The target is a bacterial Peptidase M15A C-terminal domain-containing protein.

Target sequence, possibly a single domain: MRSSNFIDWSKIKFFNKKEFKCRCCGNSNISANLVLKLDLARELAETPFIITSGYRCPKHNQEVGGVKDSAHVHGLAVDIAVPDNVARLNILRGLIIAGFRRIGIGKDFIHADIDKSKPNNLWLYPSKAGQAKDK

Starting nanobody, numbered sequentially along the chain: QVQLVESGGGLVQSGDSLRLSCTASGRPLRLLAMGWYRQAPGKRRELVADIFPNGKTDYADSVKGRFTISRDNTKDTVYLQMNSLKPEDTAVYYCNAYDFYTERDYWGKGTQVTVSS

Predicted starting complex, target first:
Amino acid sequence: MRSSNFIDWSKIKFFNKKEFKCRCCGNSNISANLVLKLDLARELAETPFIITSGYRCPKHNQEVGGVKDSAHVHGLAVDIAVPDNVARLNILRGLIIAGFRRIGIGKDFIHADIDKSKPNNLWLYPSKAGQAKDK
Amino acid sequence: QVQLVESGGGLVQSGDSLRLSCTASGRPLRLLAMGWYRQAPGKRRELVADIFPNGKTDYADSVKGRFTISRDNTKDTVYLQMNSLKPEDTAVYYCNAYDFYTERDYWGKGTQVTVSS
């Protein structure tokens, strides 16, 4: 089964296109493979995924302090709100089982991406030195 | 790895029904996107129907209303109910599984369906 460059949103149970739009320009250049994998992760997690960041255009990415080669700029990443520790556990379990191999743990969010140009990794965002991703 | 075994093919007459089965092993079915493809002689392999872990289905236009894909996660088996068969449905039918974890497709060996006029 091979995804096209265009997402058939009728196949997506838990998300719609607007959840992944760049807050700056409104474009939603999000990967079909990411959305399909995320939909599976959401099913497995059995808890709502609130998308706080999806696609970021280069301008917006710079404004929020993202690195130049951020997976968000290529539509390969999402940030998911984490309201409490039970949600964190459930979201992480769903992401791992669905096959996400790049996961960043923040204070109140989880980053997940499918960027194959970067190594598989689980990392922690600094809570004190780090800034809010959406300044 | 995912192994897939199809069954249920055969020779039938136009208007008949057949039910294909595909049993998956190696990964729980609930983690896989499953599909049926077919290939007639001299033609490209084409999607017939798929079913995603979330239960959503899709069908090729040529089979809508006649074919139904379904699954039983407790038996790790996906089915294709083929009603009102036509000679143009004659093909080798392949079971497909996409594993979101490995990001790979797996294929069965296929089962022949022949519909005589």
């Amino acid at each position: 089964m091979r995804s096209s460059n265009f997402i058939d949103w009728s196949k997506i149970k838990f998300f719609n296109k607007k959840e992944f739009k760049c807050r700056c320009c409104g474009n939603s250049n999000i990967s079909a493979n990411l959305v399909l994998k995320l939909d599976l992760a959401r099913e497995l997690a059995e808890t709502p995924f609130i998308i706080t960041s999806g696609y970021r255009c280069p301008k917006h990415n710079q404004e929020v302090g993202g690195v130049k080669d951020s997976a968000h700029v290529h539509g390969l990443a999402v940030d998911i709100a984490v309201p409490d520790n039970v949600a964190r556990l459930n979201i992480l379990r769903g992401l791992i089982i669905a096959g996400f191999r790049r996961i960043g743990i923040g204070k109140d969010f989880i980053h997940a991406d499918i960027d194959k140009s970067k190594p598989n990794n689980l990392w922690l965002y600094p809570s004190k030195a780090g800034q809010a991703k959406d300044k | 790895q995912v192994q897939l075994v199809e069954s249920g093919g055969g020779l039938v007459q136009s208007g008949d029904s057949l039910r294909l089965s595909c049993t998956a092993s190696g990964r729980p079915l609930r983690l896989l996107a499953m599909g049926w493809y077919r290939q007639a002689p001299g033609k490209r392999r084409e999607l017939v129907a798929d079913i995603f872990p979330n239960g959503k289905t899709d069908y090729a236009d040529s089979v809508k209303g006649r074919f139904t894909i379904s699954r039983d996660n407790t038996k790790d088996t996906v089915y294709l109910q083929m009603n009102s068969l036509k000679p143009e449905d004659t093909a080798v039918y392949y079971c497909n599984a996409y594993d979101f974890y490995t990001e790979r497709d797996y294929w069965g060996k296929g089962t022949q369906v022949t519909v005589s006029s």

All structures and binding effects described here come from computation, and none is an experimental measurement.

Q: The first trial makes D50L in the binder's CDR2 and F100Y in its CDR3. The starting design is the reference, and it has no reliable pose from which to read contacts for Asp50 or Phe100. What happens?

A: Computed binding goes down. The variant cannot be placed with confidence either, so contacts offer no explanation.

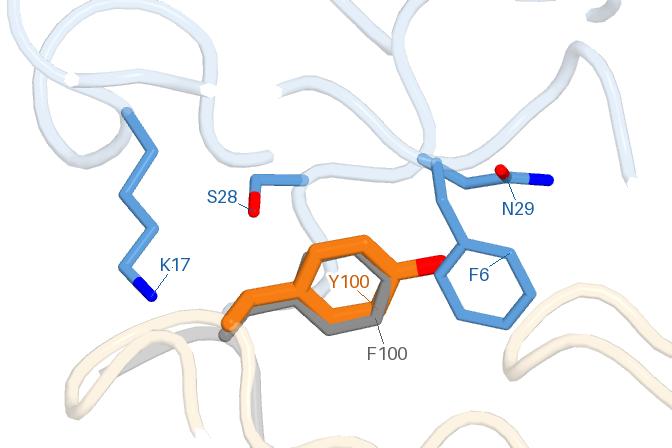
F100Y near target Phe6, Lys17, Ser28 and Asn29, with the old binder laid onto the new pose; in all close-ups the old side chain is gray, the new one orange and the target's residues blue. Only one of the repeated predictions is pictured each time, with dashes for its possible hydrogen bonds; the discussion ignores those that don't recur across predictions.

Q: What about Y98I with F100L, which turns two CDR3 aromatics, neither with known contacts, into aliphatic residues?

A: This pair also lowers computed binding. The pose remains uncertain, and the effects of the two changes cannot be separated.

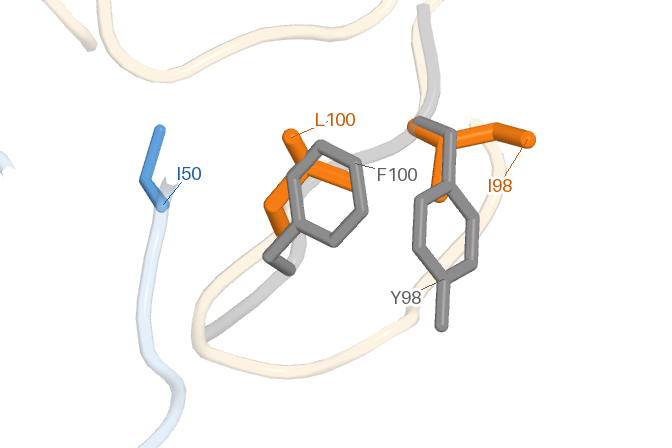
F100L and Y98I with target Ile50, the old binder laid onto the new pose.

Q: F100Y and Y101H make the tip of CDR3 more polar, again at positions whose partners are unknown. How does this trial compare?

A: Computed binding falls, and the starting design remains the reference. No dependable pose emerges to show why.

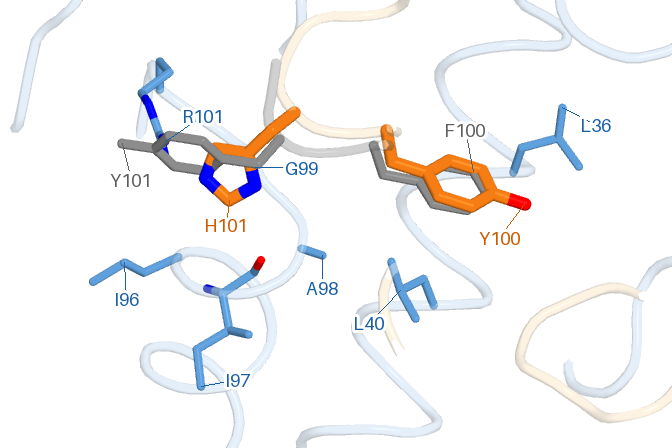
F100Y and Y101H with target Leu36, Leu40, Ile96 to Gly99 and Arg101.

Q: A33W puts a large ring in CDR1, and N54S shortens a polar side chain in CDR2. Neither Ala33 nor Asn54 has an established contact. What is the result?

A: Computed binding goes up sharply, and this variant becomes the reference. It has a credible pose, with Trp33 against target Arg2 and Leu36, and Ser54 against target Lys13. The ring plausibly supplies a packing surface that alanine lacks, although the gain belongs to the pair.

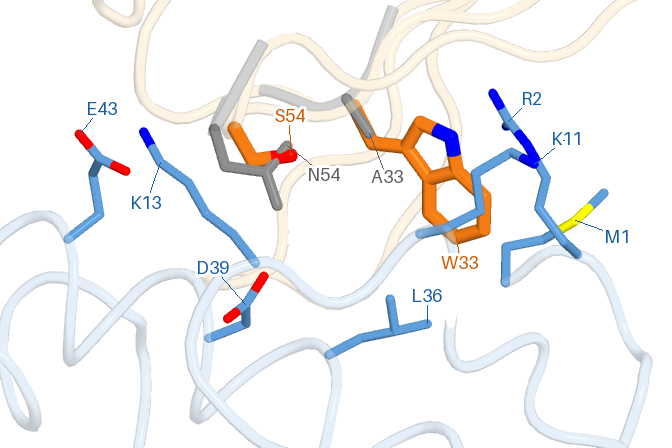
N54S and A33W with target Met1, Arg2, Lys11, Lys13, Leu36, Asp39 and Glu43.

Q: In the new reference, binder Tyr101 rests on target Gly99 and makes a backbone hydrogen bond with target Arg101. What does Y101V do?

A: It brings a large drop in computed binding. Valine still touches Gly99, but the hydrogen bond is gone. A flat ring can lie close against a glycine, and tyrosine may thereby hold the loop in a position that valine cannot maintain.

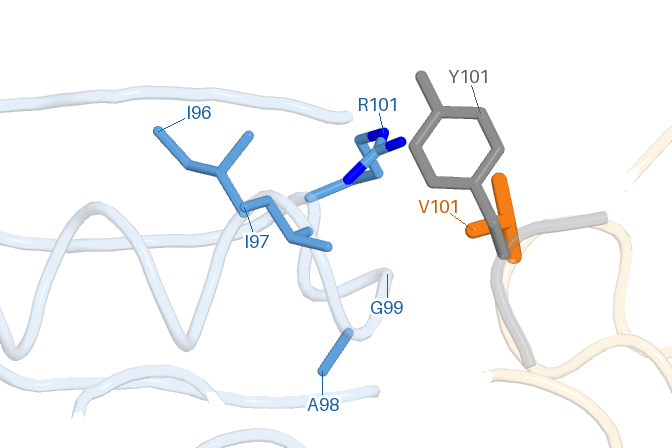
Y101V with target Ile96 to Gly99 and Arg101.

Q: Y101R gives the same position, beside target Gly99 and Arg101, a long, positive side chain. How does that fare?

A: Computed binding goes down, though less than with valine. The arginine meets Gly99, loses the backbone hydrogen bond and brings its charge close to the target's own Arg101. Elsewhere, binder Lys56 gains a hydrogen bond to the backbone of target Ser10 and contact with Lys13, while binder Tyr98 settles against target Arg2. These additions apparently do not make up for the missing ring and the likely repulsion.

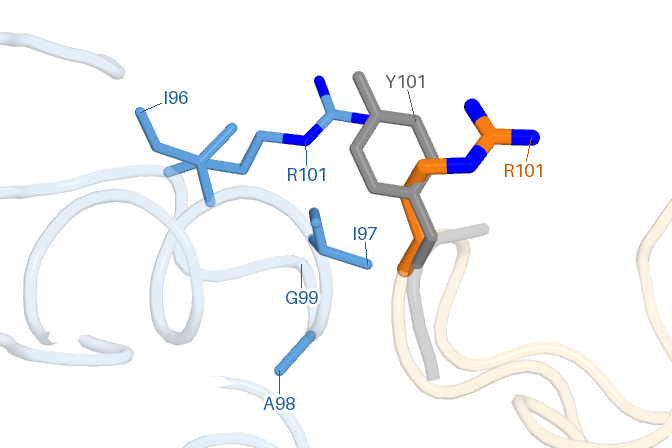
Y101R with target Ile96 to Gly99 and Arg101.

Q: Leu31 in CDR1 sits against target Leu44 and Ile97, and Lys56 in CDR2 lies along target Lys11. What follows from L31F with K56S?

A: Computed binding falls steeply, and the pose becomes unreliable. Phenylalanine may be too bulky for the hydrophobic patch, or serine too short to reach Lys11; this trial cannot tell which.

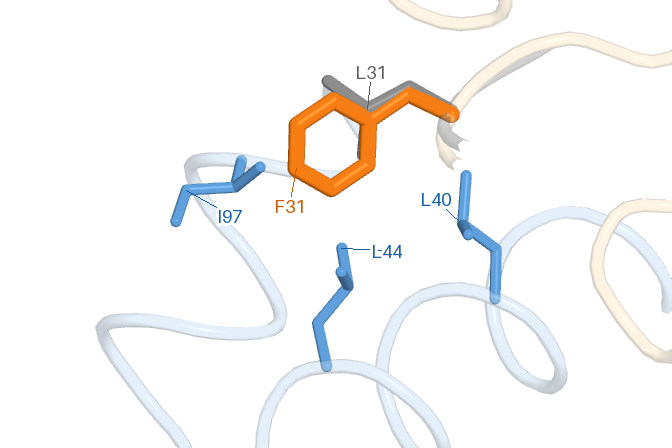
L31F with target Leu40, Leu44 and Ile97, the variant laid onto the earlier design's pose.

Q: Binder Tyr98 only grazes target Met1 and Arg2, while Tyr101 has its contacts with target Gly99 and Arg101. What if Y98I and Y101M are made together?

A: The result is far lower computed binding, with no trustworthy pose. That fits a preference for tyrosine at binder position 101, but the change at 98 may contribute too.

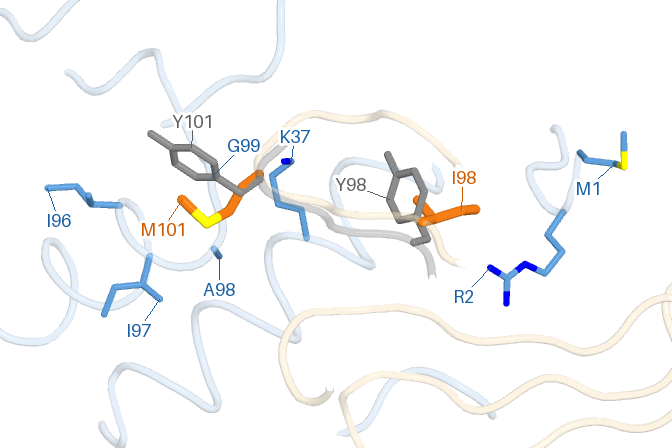
Y101M and Y98I with target Met1, Arg2, Lys37 and Ile96 to Gly99.

Q: The next trial pairs K56E with F100Y. Binder Lys56 touches target Lys11, and Phe100 nestles against target Leu36, Lys37 and Leu40, with a backbone hydrogen bond to Lys37. Which way does it go?

A: Computed binding goes down heavily, and the model no longer settles on a pose. Glutamate near a lysine looks attractive on paper, but any benefit is hidden here. The hydroxyl added at 100 may sit poorly among the leucines, though neither change is tested alone.

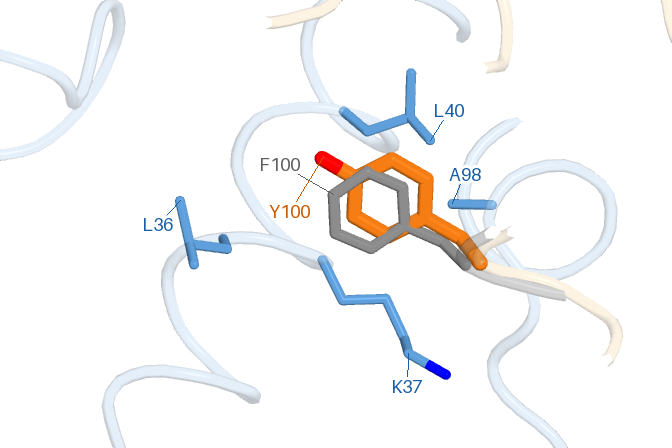
F100Y with target Leu36, Lys37, Leu40 and Ala98, the variant laid onto the earlier design's pose.

Q: Arg30 in CDR1 brushes target Leu40 and Leu44, and Glu103 in CDR3 forms salt bridges with target Lys37 and Lys116. What comes of R30Y with E103Y?

A: A large loss in computed binding follows, and the binder's placement becomes uncertain. Tyrosine cannot supply the negative charge that pairs with those lysines, which is a likely cause, although R30Y may share responsibility.

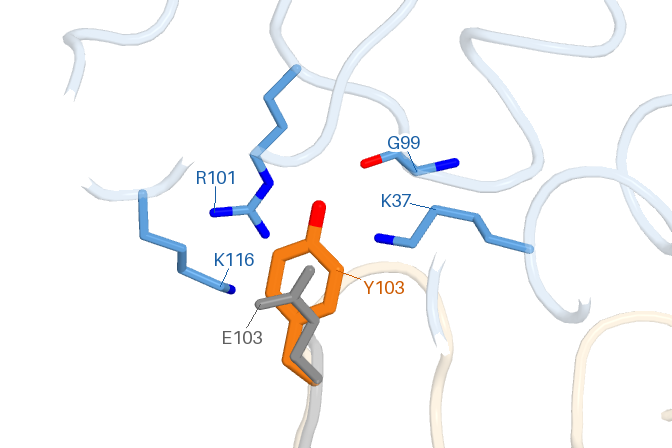
E103Y with target Lys37, Gly99, Arg101 and Lys116, the variant laid onto the earlier design's pose.

Q: Y98V and D105W both lie in CDR3, where Tyr98 lightly touches target Met1 and Arg2, and Asp105 makes a salt bridge with Arg2. What is their effect?

A: Together they send computed binding far down, leaving no reliable pose. Arg2 loses an acidic partner and the shapes around it change, either of which could unsettle this end of the interface.

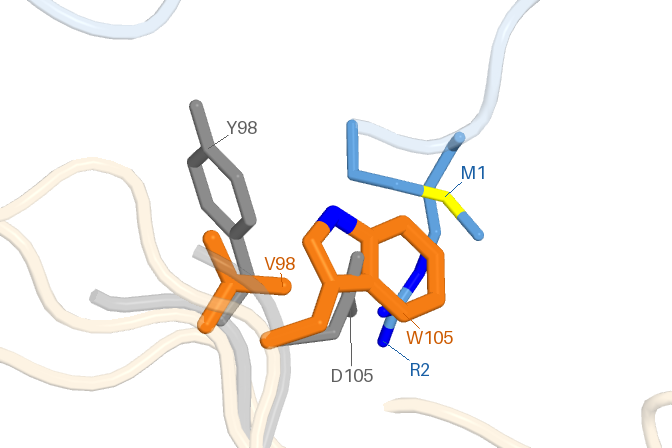
D105W and Y98V with target Met1 and Arg2, the variant laid onto the earlier design's pose.

Q: Pro53 in CDR2 leans on target Leu40, and binder Tyr101 engages target Gly99 and Arg101. How do P53T and Y101E perform?

A: Computed binding is much lower, and the pose is in doubt. Glutamate could in principle pair with the target's arginine, yet like the other replacements for Tyr101 it gives up the tyrosine ring. Removing proline may also loosen CDR2.

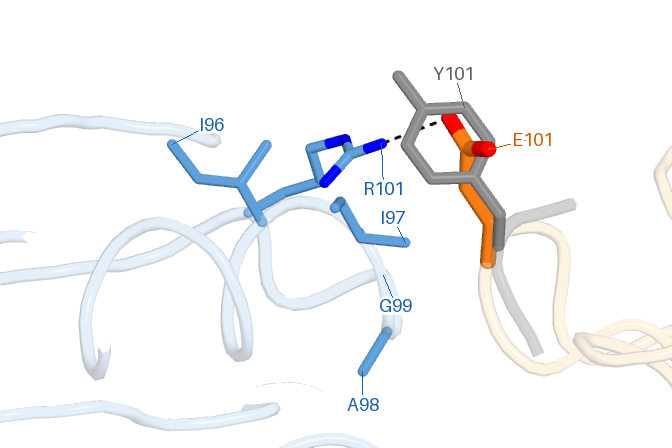
Y101E with target Ile96 to Gly99 and Arg101.

Q: Gly35, at the end of CDR1, makes only slight contact with target Arg2. What happens with G35E?

A: Computed binding drops a long way. Yet Glu35 lies against Arg2 and forms a salt bridge with it, binder Tyr98 also meets Arg2, and binder Asp58 pairs with target Lys11. These contacts do not explain the loss. One possibility is that crowding a charged group into space left by glycine costs more than the salt bridge returns.

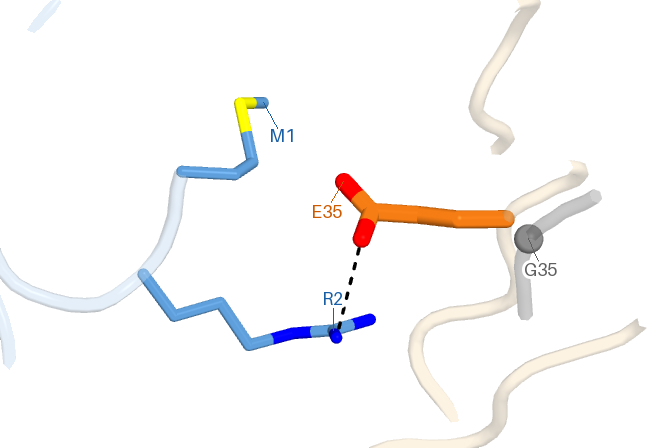
G35E with target Met1 and Arg2.

Q: Asn96, at the base of CDR3, hydrogen-bonds to target Arg2. What does N96I do?

A: Here too computed binding goes down sharply. Ile96 makes no lasting contact with the target, and binder Trp33 loses its packing on target Arg2 and Leu36, although binder Asp58 gains a salt bridge with target Lys11. The branched, nonpolar side chain probably disturbs how Arg2 and Trp33 fit together, a cost that reaches beyond the lost hydrogen bond.

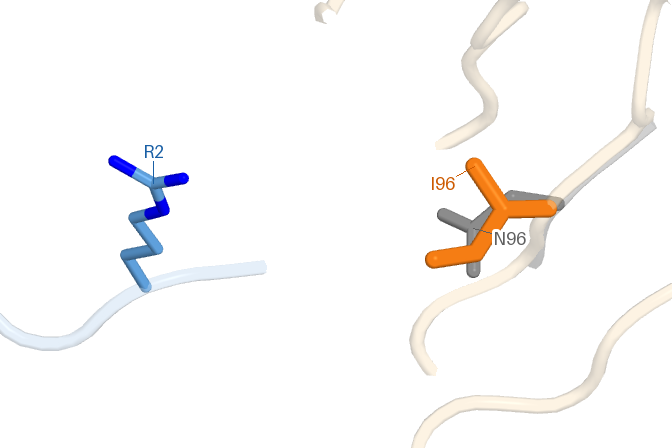
N96I with target Arg2.

Q: Phe52 in CDR2 packs against target Lys11 and Leu36. How does F52T compare with the reference?

A: Computed binding goes up, and the change is carried forward into a new reference. Thr52 keeps the contact with Lys11 and gives up Leu36. Meanwhile binder Asp50 forms a salt bridge with Lys11, and binder Lys56 reaches target Lys13. The smaller, polar side chain seems to make room for Lys11 to meet its acidic partner.

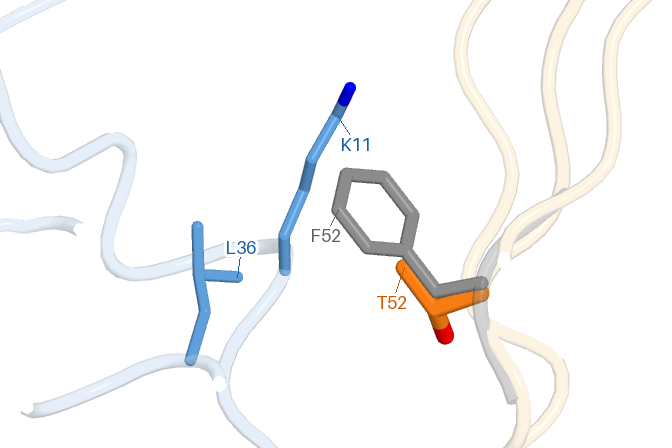
F52T with target Lys11 and Leu36.

Q: Binder Trp33 now touches target Met1, Arg2, Lys11 and Leu36, with a backbone hydrogen bond to Arg2, while Ser54 contacts target Lys13. What do W33Y and S54T bring?

A: Computed binding rises, and both changes are kept. Tyr33 still rests on Arg2 and Leu36, and it hydrogen-bonds to Lys11. Thr54 touches target Asp39 and Glu43 as well as Lys13. The Met1 contact at position 33 is lost, as are the hydrogen bonds from positions 33 and 96 to Arg2. Tyrosine's hydroxyl and threonine's extra methyl may each improve the fit, but their shares are unknown.

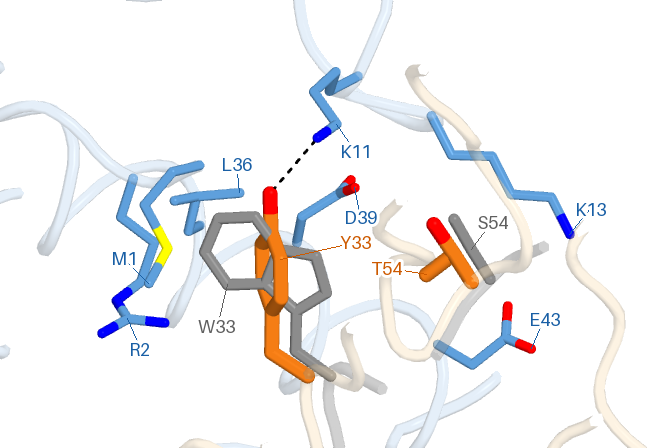
W33Y and S54T with target Met1, Arg2, Lys11, Lys13, Leu36, Asp39 and Glu43.

This variant is the best overall. It differs from the start by A33Y, F52T and N54T, with far higher computed binding and a confidently predicted interface.

Final sequence: QVQLVESGGGLVQSGDSLRLSCTASGRPLRLLYMGWYRQAPGKRRELVADITPTGKTDYADSVKGRFTISRDNTKDTVYLQMNSLKPEDTAVYYCNAYDFYTERDYWGKGTQVTVSS

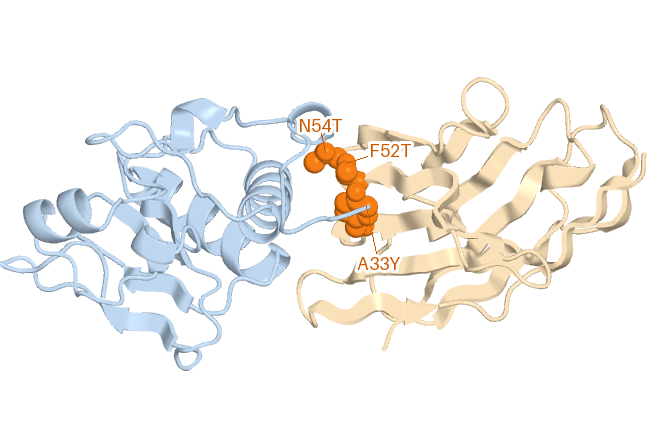
The whole final complex, with the target in pale blue, the binder in pale orange and the side chains that differ from the start as orange spheres.

The predictions favor a binder that covers the target's hydrophobic helical surface and complements the positive residues around it. Binder Leu31, Pro53 and Phe100 provide nonpolar cover for target Leu36, Leu40, Leu44 and Ile97. Binder position 33 suits an aromatic ring against target Arg2 and Leu36, with tyrosine also reaching Lys11. Small polar threonines suit positions 52 and 54, and tyrosine is preferred at 101, over target Gly99. Acidic side chains pair binder Asp50 with target Lys11, Glu103 with Lys37 and Lys116, and Asp105 with Arg2.

The clearest things to avoid, each tested alone, are valine or arginine at binder position 101, glutamate at 35, isoleucine at 96 and the original phenylalanine at 52. The case for keeping Leu31, Pro53, Lys56, Tyr98, Phe100, Glu103 and Asp105 is less direct, since they were changed only in pairs. An added salt bridge or a larger hydrophobic side chain does not guarantee higher computed binding, which appears to depend on whether the neighboring residues can still fit.